The target is a menaquinone biosynthesis protein from Pseudomonadota: MSVSAFNRRWAAVILEALTRHGVRHVCIAPGSRSTPLTLAAAENPAFIHHTHFDERGLGHLALGLAKASKQPVAVIVTSGTAVANLYPALIEAGLTGEKLILLTADRPPELIDCGANQAIRQAGMFASHPSQTLSLPRPTQDIPARWLVSTIDNALAMLHAGALHINCPFAEPLYGDMNDTGLVWQQRLGDWWQDEKPWLARSASTGKRQNSATGSSGDKNAASL

Our starting nanobody, numbered sequentially along the chain, is: QVQLQESGGGLVQPGGSLRLSCAASGSISSIIIAGWYRQAPGKQREPVAISLDPDSTSYAEPVKGRFTISRDNAQNKVYLQMNSLKPEDTAVYYCWLLVQGQPGKSWGQGTQVTVSS

This is the structural model for those sequences.
């Protein structure tokens, strides 16, 4: 069982889910804790990658990309004070209406509970300024991949303007081989990997993307897309 | 388009050193991430080292303390200093880059390193 391999499979589901909502530009700040997110973004061919020497500048670059593309833009940052440097751009997104998806890497919950007086509470750092805040659990195969995708889809569906803050804890080791750890866990998403649309795209007519609605007719060739 | 060319491989005795170089050509604004992978005969490609920025590096366990990744962003070059080489380090070494404004990773062609007495 490889922690680093599963961290990357978990992050790959997050980044792929974002592509289904039109995210194409990803702004990446340097940092070790964010390695699983950074590598997941690097491996996904749908993304164009950007960096800046300064995280505050990176946040404003992301705003500019969102204005120009008229699509949500993702920002990946490591843990700690790097997260706080996104605050000015996050506030501006709320005022001007651009959609920013802030993926902030964090220490796992067991390290946050160490009681160090320097511990950063990243999940609530931005208070009421994000349009939404989502605190993910640490990556685990005990949580279905469908829960993760659905959670991202719902947050994106509710995001009409401004920032979505997604706090992403990762345990060490953060770097290592991509082996087959978590491959079955990912494969339970089935045709979602080939479909290129959000899982919830078919639910607007009270018909669901469940077996009763798509299983009998959709297993052959779904007509809705 | 970005093209990568590795160099500096060769035959070396155990305990020896080599320095691999990876030169990027084309219109390159900046390197975001650089890394090295290796593939020994009959084995899967495995990570060696990653540079998230000039001061933030990580290494695979078999090479920690012996290998050092570095980069020269002004010249668009990435290096792998390999010290205390062992026969199990014998492999083709590949560099890869994630570059500003480009989709996906760019890969090199590989350079052979052979550690043999």
């Amino acid at each position: 069982m490889s922690v680093s391999a599963f961290n990357r499979r978990w992050a790959a589901v997050i980044l792929e889910a974002l592509t289904r909502h039109g995210v194409r530009h990803v702004c990446i700040a340097p940092g070790s804790r964010s390695t699983p997110l950074t590598l997941a973004a690097a491996e996904n061919p749908a993304f164009i990658h950007h960096t800046h020497f300064d995280e505050r500048g990176l946040g404003h670059l992301a705003l500019g990309l969102a204005k120009a593309s008229k699509q949500p833009v993702a920002v990946i940052v490591t843990s700690g004070t790097a997260v706080a440097n996104l605050y000015p751009a996050l506030i501006e997104a709320g005022l001007t209406g651009e959609k920013l998806i802030l993926l902030t890497a964090d220490r796992p919950p067991e390290l946050i509970d160490c009681g160090a007086n320097q511990a950063i509470r990243q999940a609530g750092m931005f208070a009421s300024h994000p349009s939404q805040t989502l605190s993910l659990p640490r990556p685990t195969q005990d949580i279905p991949a469908r829960w993760l995708v659905s959670t991202i889809d719902n947050a994106l569906a509710m995001l009409h303007a401004g920032a979505l803050h997604i706090n992403c804890p990762f345990a060490e080791p953060l770097y290592g081989d991509m082996n087959d750890t978590g491959l079955v866990w990912q494969q339970r998403l089935g045709d979602w990997w080939q479909d290129e649309k959000p899982w919830l795209a078919r639910s607007a007519s009270t018909g669901k993307r469940q077996n009763s609605a798509t299983g009998s007719s959709g297993d052959k060739n779904a007509a809705s897309l | 388009q970005v093209q990568l060319q590795e160099s500096g491989g060769g035959l070396v005795q155990p305990g020896g050193s080599l320095r691999l170089s990876c030169a990027a050509s084309g219109s390159i604004s900046s390197i975001i991430i650089a890394g090295w992978y290796r593939q020994a005969p009959g084995k899967q490609r495995e990570p060696v080292a990653i540079s998230l920025d000039p001061d933030s590096t990580s290494y695979a366990e078999p090479v920690k303390g012996r290998f050092t990744i570095s980069r020269d962003n002004a010249q668009n070059k990435v290096y792998l200093q390999m010290n205390s080489l062992k026969p199990e380090d014998t492999a083709v070494y590949y560099c890869w880059l994630l570059v500003q404004g480009q989709p996906g990773k760019s890969w090199g062609q590989g350079t052979q390193v052979t550690v043999s007495s």

Every structure and every effect on binding here comes from computation, not from measurement.

We begin with S58->H in the binder's CDR2, where the serine rests against target Y175. The substitution is predicted to improve binding, and this mutant becomes the incumbent, the design we build on and compare against. Histidine stays on Y175, while binder L52 reaches target T35 and binder E46 moves away from the like charge of target D177, though some packing is lost nearby. The larger ring probably seats CDR2 better.

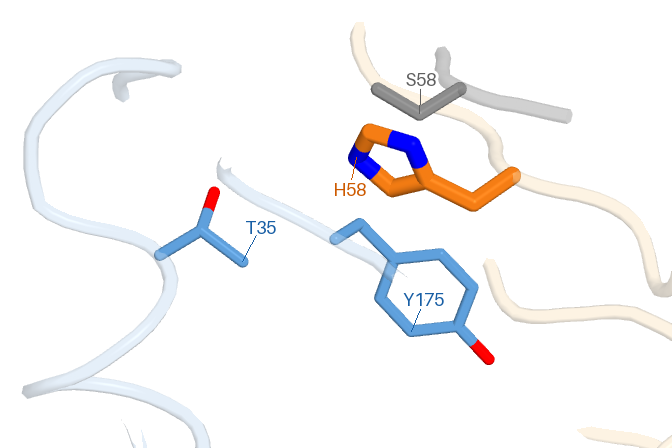
S58->H is shown with the old side chain in gray, the new one in orange, and target T35 and Y175 in blue. Only one of the repeated predictions is pictured each time, with dashes for its possible hydrogen bonds; the discussion ignores those that don't recur across predictions.

Next is I32->H in CDR1, replacing an isoleucine that lies across target H49, H50 and T51. Predicted binding is essentially unchanged, so the incumbent stays. The histidine touches target T51 and F53, and binder Q100 loses its hydrogen bond to target H50. Fresh packing on target P30 and L39 may offset the losses.

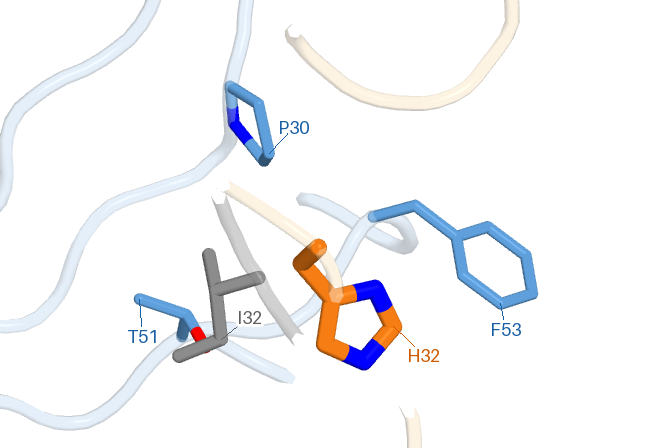
I32->H appears beside target P30, T51 and F53, with the old binder laid onto the new pose.

Now consider D53->S/H58->Y/L98->R/G101->V. In the incumbent, D53 touches target P30, H58 meets target Y175, L98 sits against target A42 and H49, and G101 pairs its backbone with that of H49. This mutant is predicted to impair binding severely. It cannot be placed reliably on the target. Putting a charge where leucine packs could be costly, but we cannot separate the substitutions.

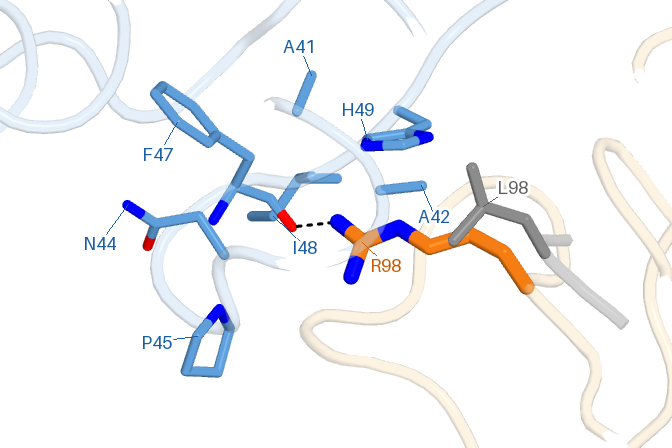
L98->R is shown among target residues including A42, F47, I48 and H49.

With I33->L/L52->F/L98->Q/K105->G, we change an isoleucine that grazes target T38 and A42, the leucine on target T35, the leucine on target A42 and H49, and a lysine salt-bridged to target E43. The set is predicted to impair binding greatly. No dependable arrangement emerges, so contacts cannot tell us why.

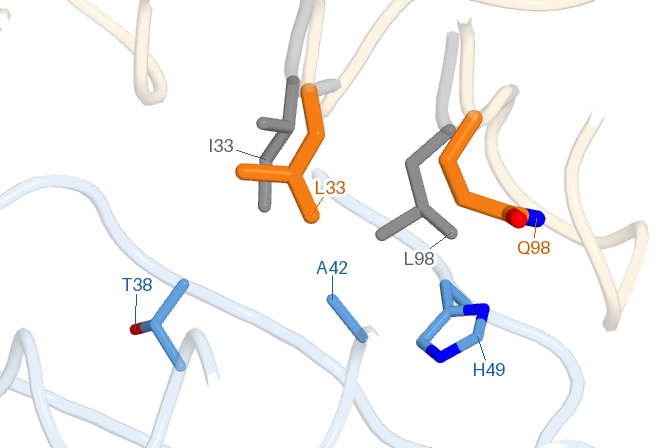
L98->Q and I33->L are overlaid on the earlier design's pose, near target T38, A42 and H49.

G104->S alters a CDR3 glycine that only brushes target F47 and H49. Serine here is predicted to impair binding. It finds no lasting contact, the binder shifts, and binder Q100 loses its hydrogen bonds to target H50 and T51. The loop may depend on glycine's small size or backbone freedom.

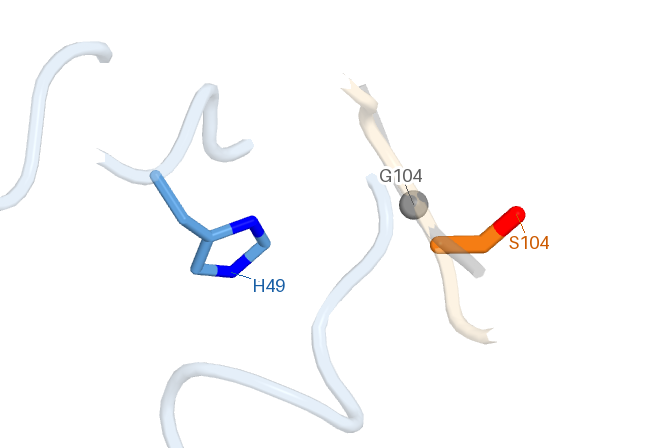
G104->S is seen next to target H49.

In S29->T/D55->S/H58->E, the serine and aspartate have no regular partner on the target, while the histidine leans on target Y175. Together they are predicted to impair binding sharply. E58 keeps the Y175 contact and hydrogen-bonds to target S32, but binder L52 leaves target T35, and binder E46 again approaches target D177. Since T29 and S55 make no steady contact either, the glutamate is the natural suspect, although it is not tested alone.

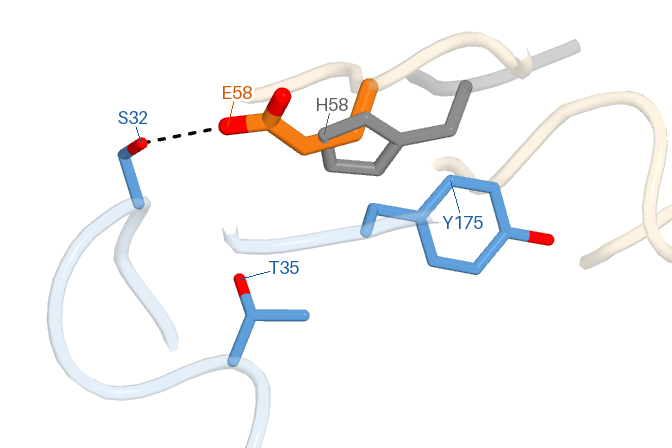
H58->E is drawn with target S32, T35 and Y175.

Take S56->I/V99->L/Q100->E. Binder S56 has no stable contact, V99 skims target H49, and Q100 lies against target H50, hydrogen-bonding to it and to the backbone of target T51. This combination is predicted to improve binding, and all three substitutions join H58 in the incumbent. I56 now covers target G31 and S32, while L99 and E100 keep their predecessors' contacts. The added nonpolar packing is a plausible cause, though the charged glutamate could also accept stronger hydrogen bonds.

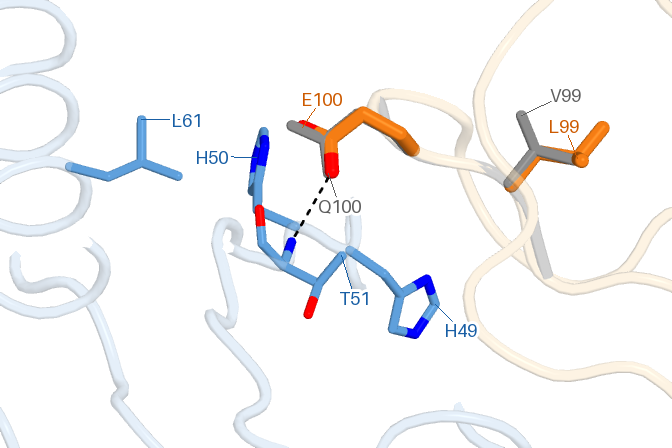
Q100->E and V99->L are shown with target H49, H50, T51 and L61.

Our next mutant is I32->L/I33->L/L99->I/K105->D. Binder I32 spans target H49 through T51, I33 touches target T38, L99 lightly meets target H49, and K105 pairs with target E43. These changes are predicted to impair binding heavily, and the modelled placement becomes uncertain. Aspartate could repel E43, and the altered branching of the other side chains might spoil their fit.

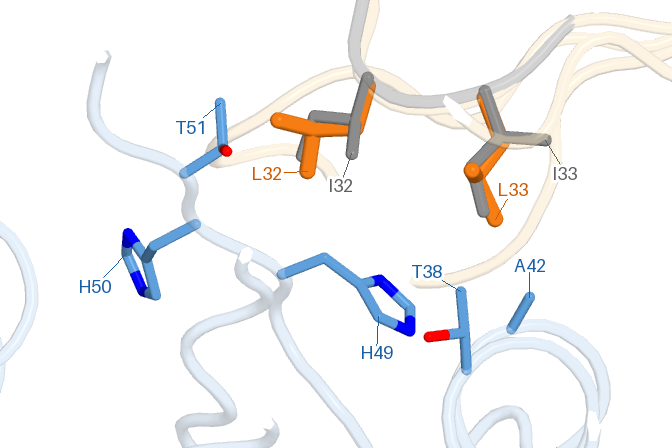
I32->L and I33->L are laid onto the earlier design's pose, beside target T38, A42 and H49 through T51.

G104->A adds a methyl group to a glycine whose backbone, in this incumbent, hydrogen-bonds to that of target F47. That addition is predicted to impair binding. Alanine holds no steady contact, although binder Q102 gains a backbone hydrogen bond to target H49. With serine and alanine both unfavorable, the likely problem is having a side chain here at all.

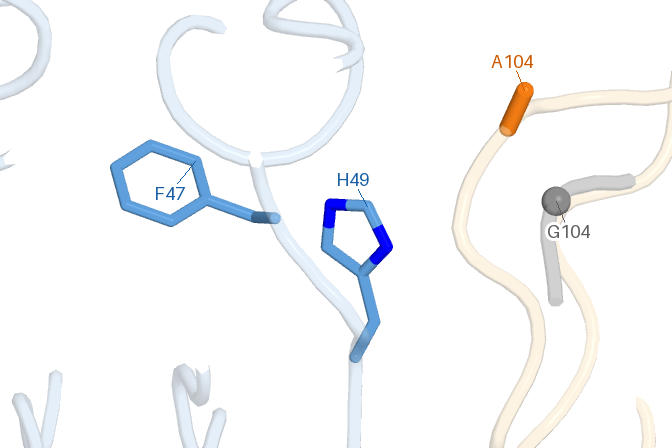
G104->A appears with target F47 and H49.

What about D53->E/L98->F/G101->P? The aspartate touches target P30, the leucine rests on target A42 and H49, and the glycine bonds to the H49 backbone. The mutant is predicted to impair binding drastically, leaving no trustworthy picture of the complex. Proline restricts the backbone and lacks an amide hydrogen, while phenylalanine may crowd the leucine's site. Either could contribute.

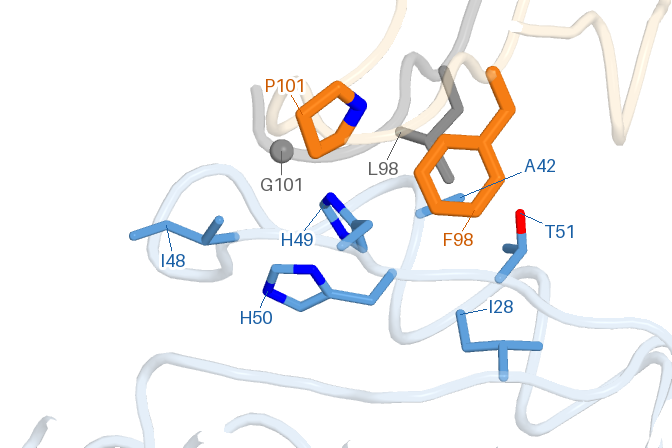
L98->F and G101->P are shown with target I28, A42 and I48 through T51.

We turn to L52->S/Q102->M/P103->F. Binder L52 sits on target T35, while Q102 and P103 make glancing contact around target F47 and I48. Predicted binding is strongly impaired, and the binder's position is unresolved. Lost leucine packing or a CDR3 loop loosened without its proline might be responsible.

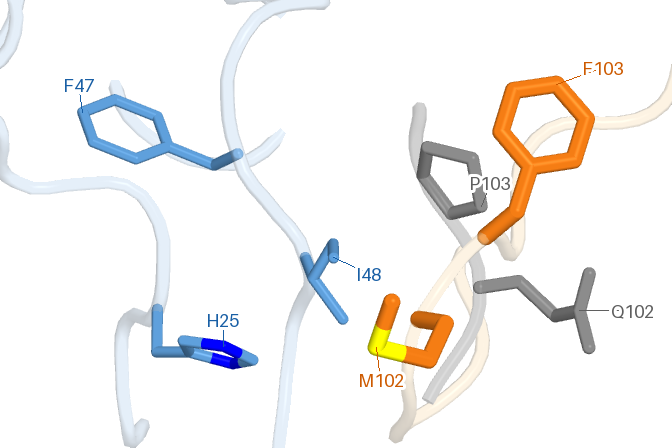
Q102->M and P103->F are superimposed on the earlier design's pose, near target H25, F47 and I48.

I32->V/I56->G/G104->R/K105->P involves all three CDRs. The old residues contact, respectively, target H49 through T51, G31 and S32, the F47 backbone, and E43. This set is predicted to impair binding by a wide margin. There is no credible geometry to inspect, but the result fits the earlier costs of replacing G104, and glycine at 56 would give up the isoleucine's packing.

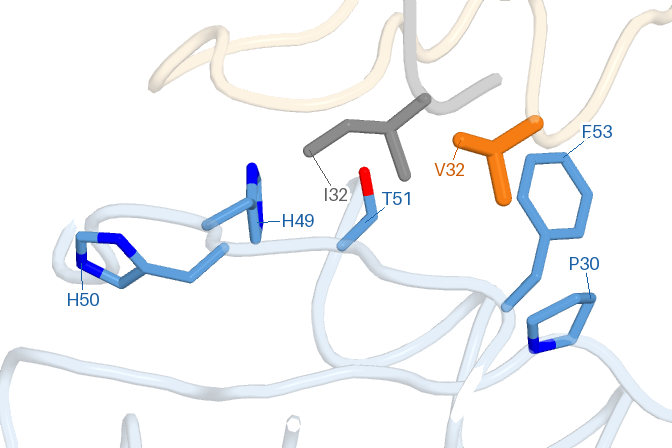
I32->V is drawn among target P30, H49, H50, T51 and F53.

In I32->L/I50->Y/L98->N/P103->E, binder I32 starts on target H49 through T51, I50 on target Y175, L98 on target A42 and H49, and P103 at the edge of target F47 and I48. The substitutions are predicted to impair binding severely, with no convincing docked arrangement. Every mutant replacing L98 has fared badly, which suggests that leucine suits this patch, though other substitutions always came along.

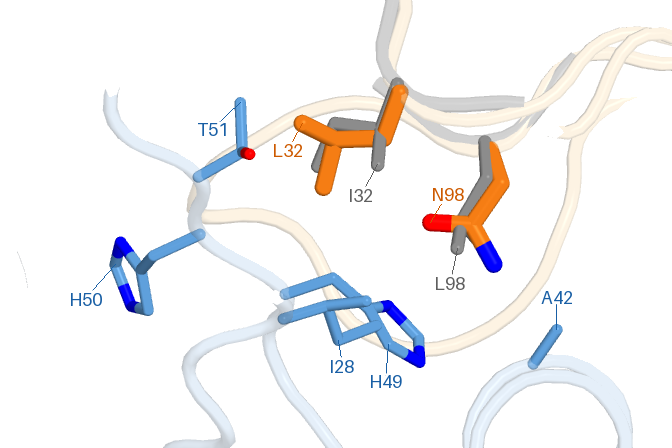
L98->N and I32->L are placed on the earlier design's pose, with target I28, A42 and H49 through T51.

I32->D/H58->S/E100->Q puts an acid where isoleucine spans target H49 through T51, and restores the starting residues at 58, on target Y175, and at 100, bonded to target H50 and T51. It is predicted to impair binding greatly. D32 hydrogen-bonds to T51 but no longer covers H49 or H50, Q100 bonds only to the T51 backbone, and S58 still touches Y175. Reduced packing and the reversal of earlier gains probably add up.

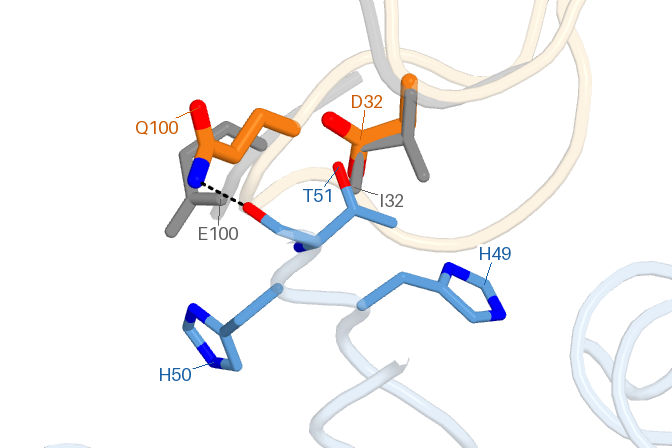
I32->D and E100->Q are seen against target H49, H50 and T51.

Now take I33->V/D53->S/Q102->R/K105->I. Binder I33 touches target T38, D53 meets target P30, Q102 brushes target F47 through H49, and K105 forms the salt bridge with target E43. The mutant is predicted to improve binding and becomes the incumbent. I105 nestles against target A42 and L225, R102 bonds through its backbone to target H49, S53 stays on P30, and V33 only grazes T38. Elsewhere, binder I32 reaches target I28 and binder H58 hydrogen-bonds to target T35, while G104 loses its bond to target F47. New packing and hydrogen bonding seem to outweigh the lost salt bridge, but no single substitution can take the credit.

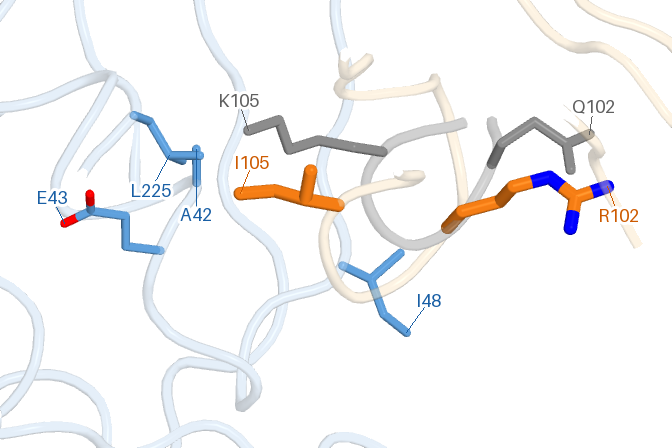
K105->I and Q102->R are shown with target A42, E43, I48 and L225.

That incumbent is the best design overall. It carries I33->V/D53->S/S56->I/S58->H/V99->L/Q100->E/Q102->R/K105->I and is predicted to bind far better than the starting nanobody.

Its sequence is: QVQLQESGGGLVQPGGSLRLSCAASGSISSIIVAGWYRQAPGKQREPVAISLSPDITHYAEPVKGRFTISRDNAQNKVYLQMNSLKPEDTAVYYCWLLLEGRPGISWGQGTQVTVSS

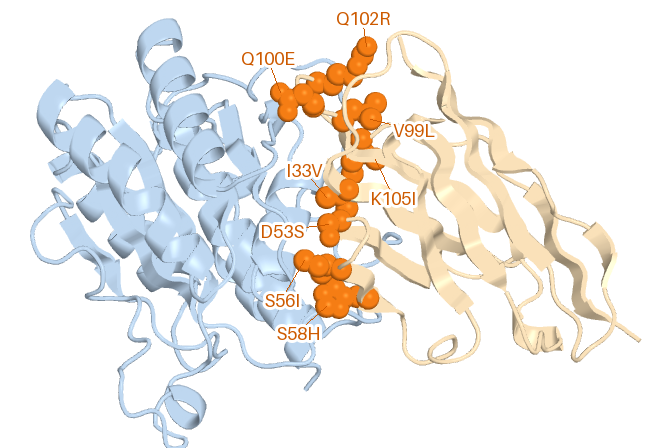
The whole final complex shows the target in pale blue, the binder in pale orange, and side chains that differ from the start as orange spheres.

So what does this target want? Along its H49 to T51 stretch, the predictions favor packing combined with hydrogen bonds. Binder I32 and L98 supply aliphatic surface, E100 supplies an acceptor, and the backbones of G101 and R102 pair with target H49. Histidine is tolerated at binder position 32, without gain.

In CDR2, the predictions favor histidine at 58, between target T35 and Y175, the only improvement isolated by a single substitution. Around it, the best model has aliphatic side chains: I50 on target L39 and Y175, L52 on target T35 and T38, and I56 on the target's P30 to S32 loop. Binder I105 covers target A42 and joins binder W96 and W107 on target L225, so a salt bridge to target E43 appears optional.

The predictions argue most directly against adding a side chain at binder G104. With less certainty, because these substitutions came in groups, they also discourage replacing binder L52, L98 or G101, or placing an acid at binder positions 32, 58 or 105.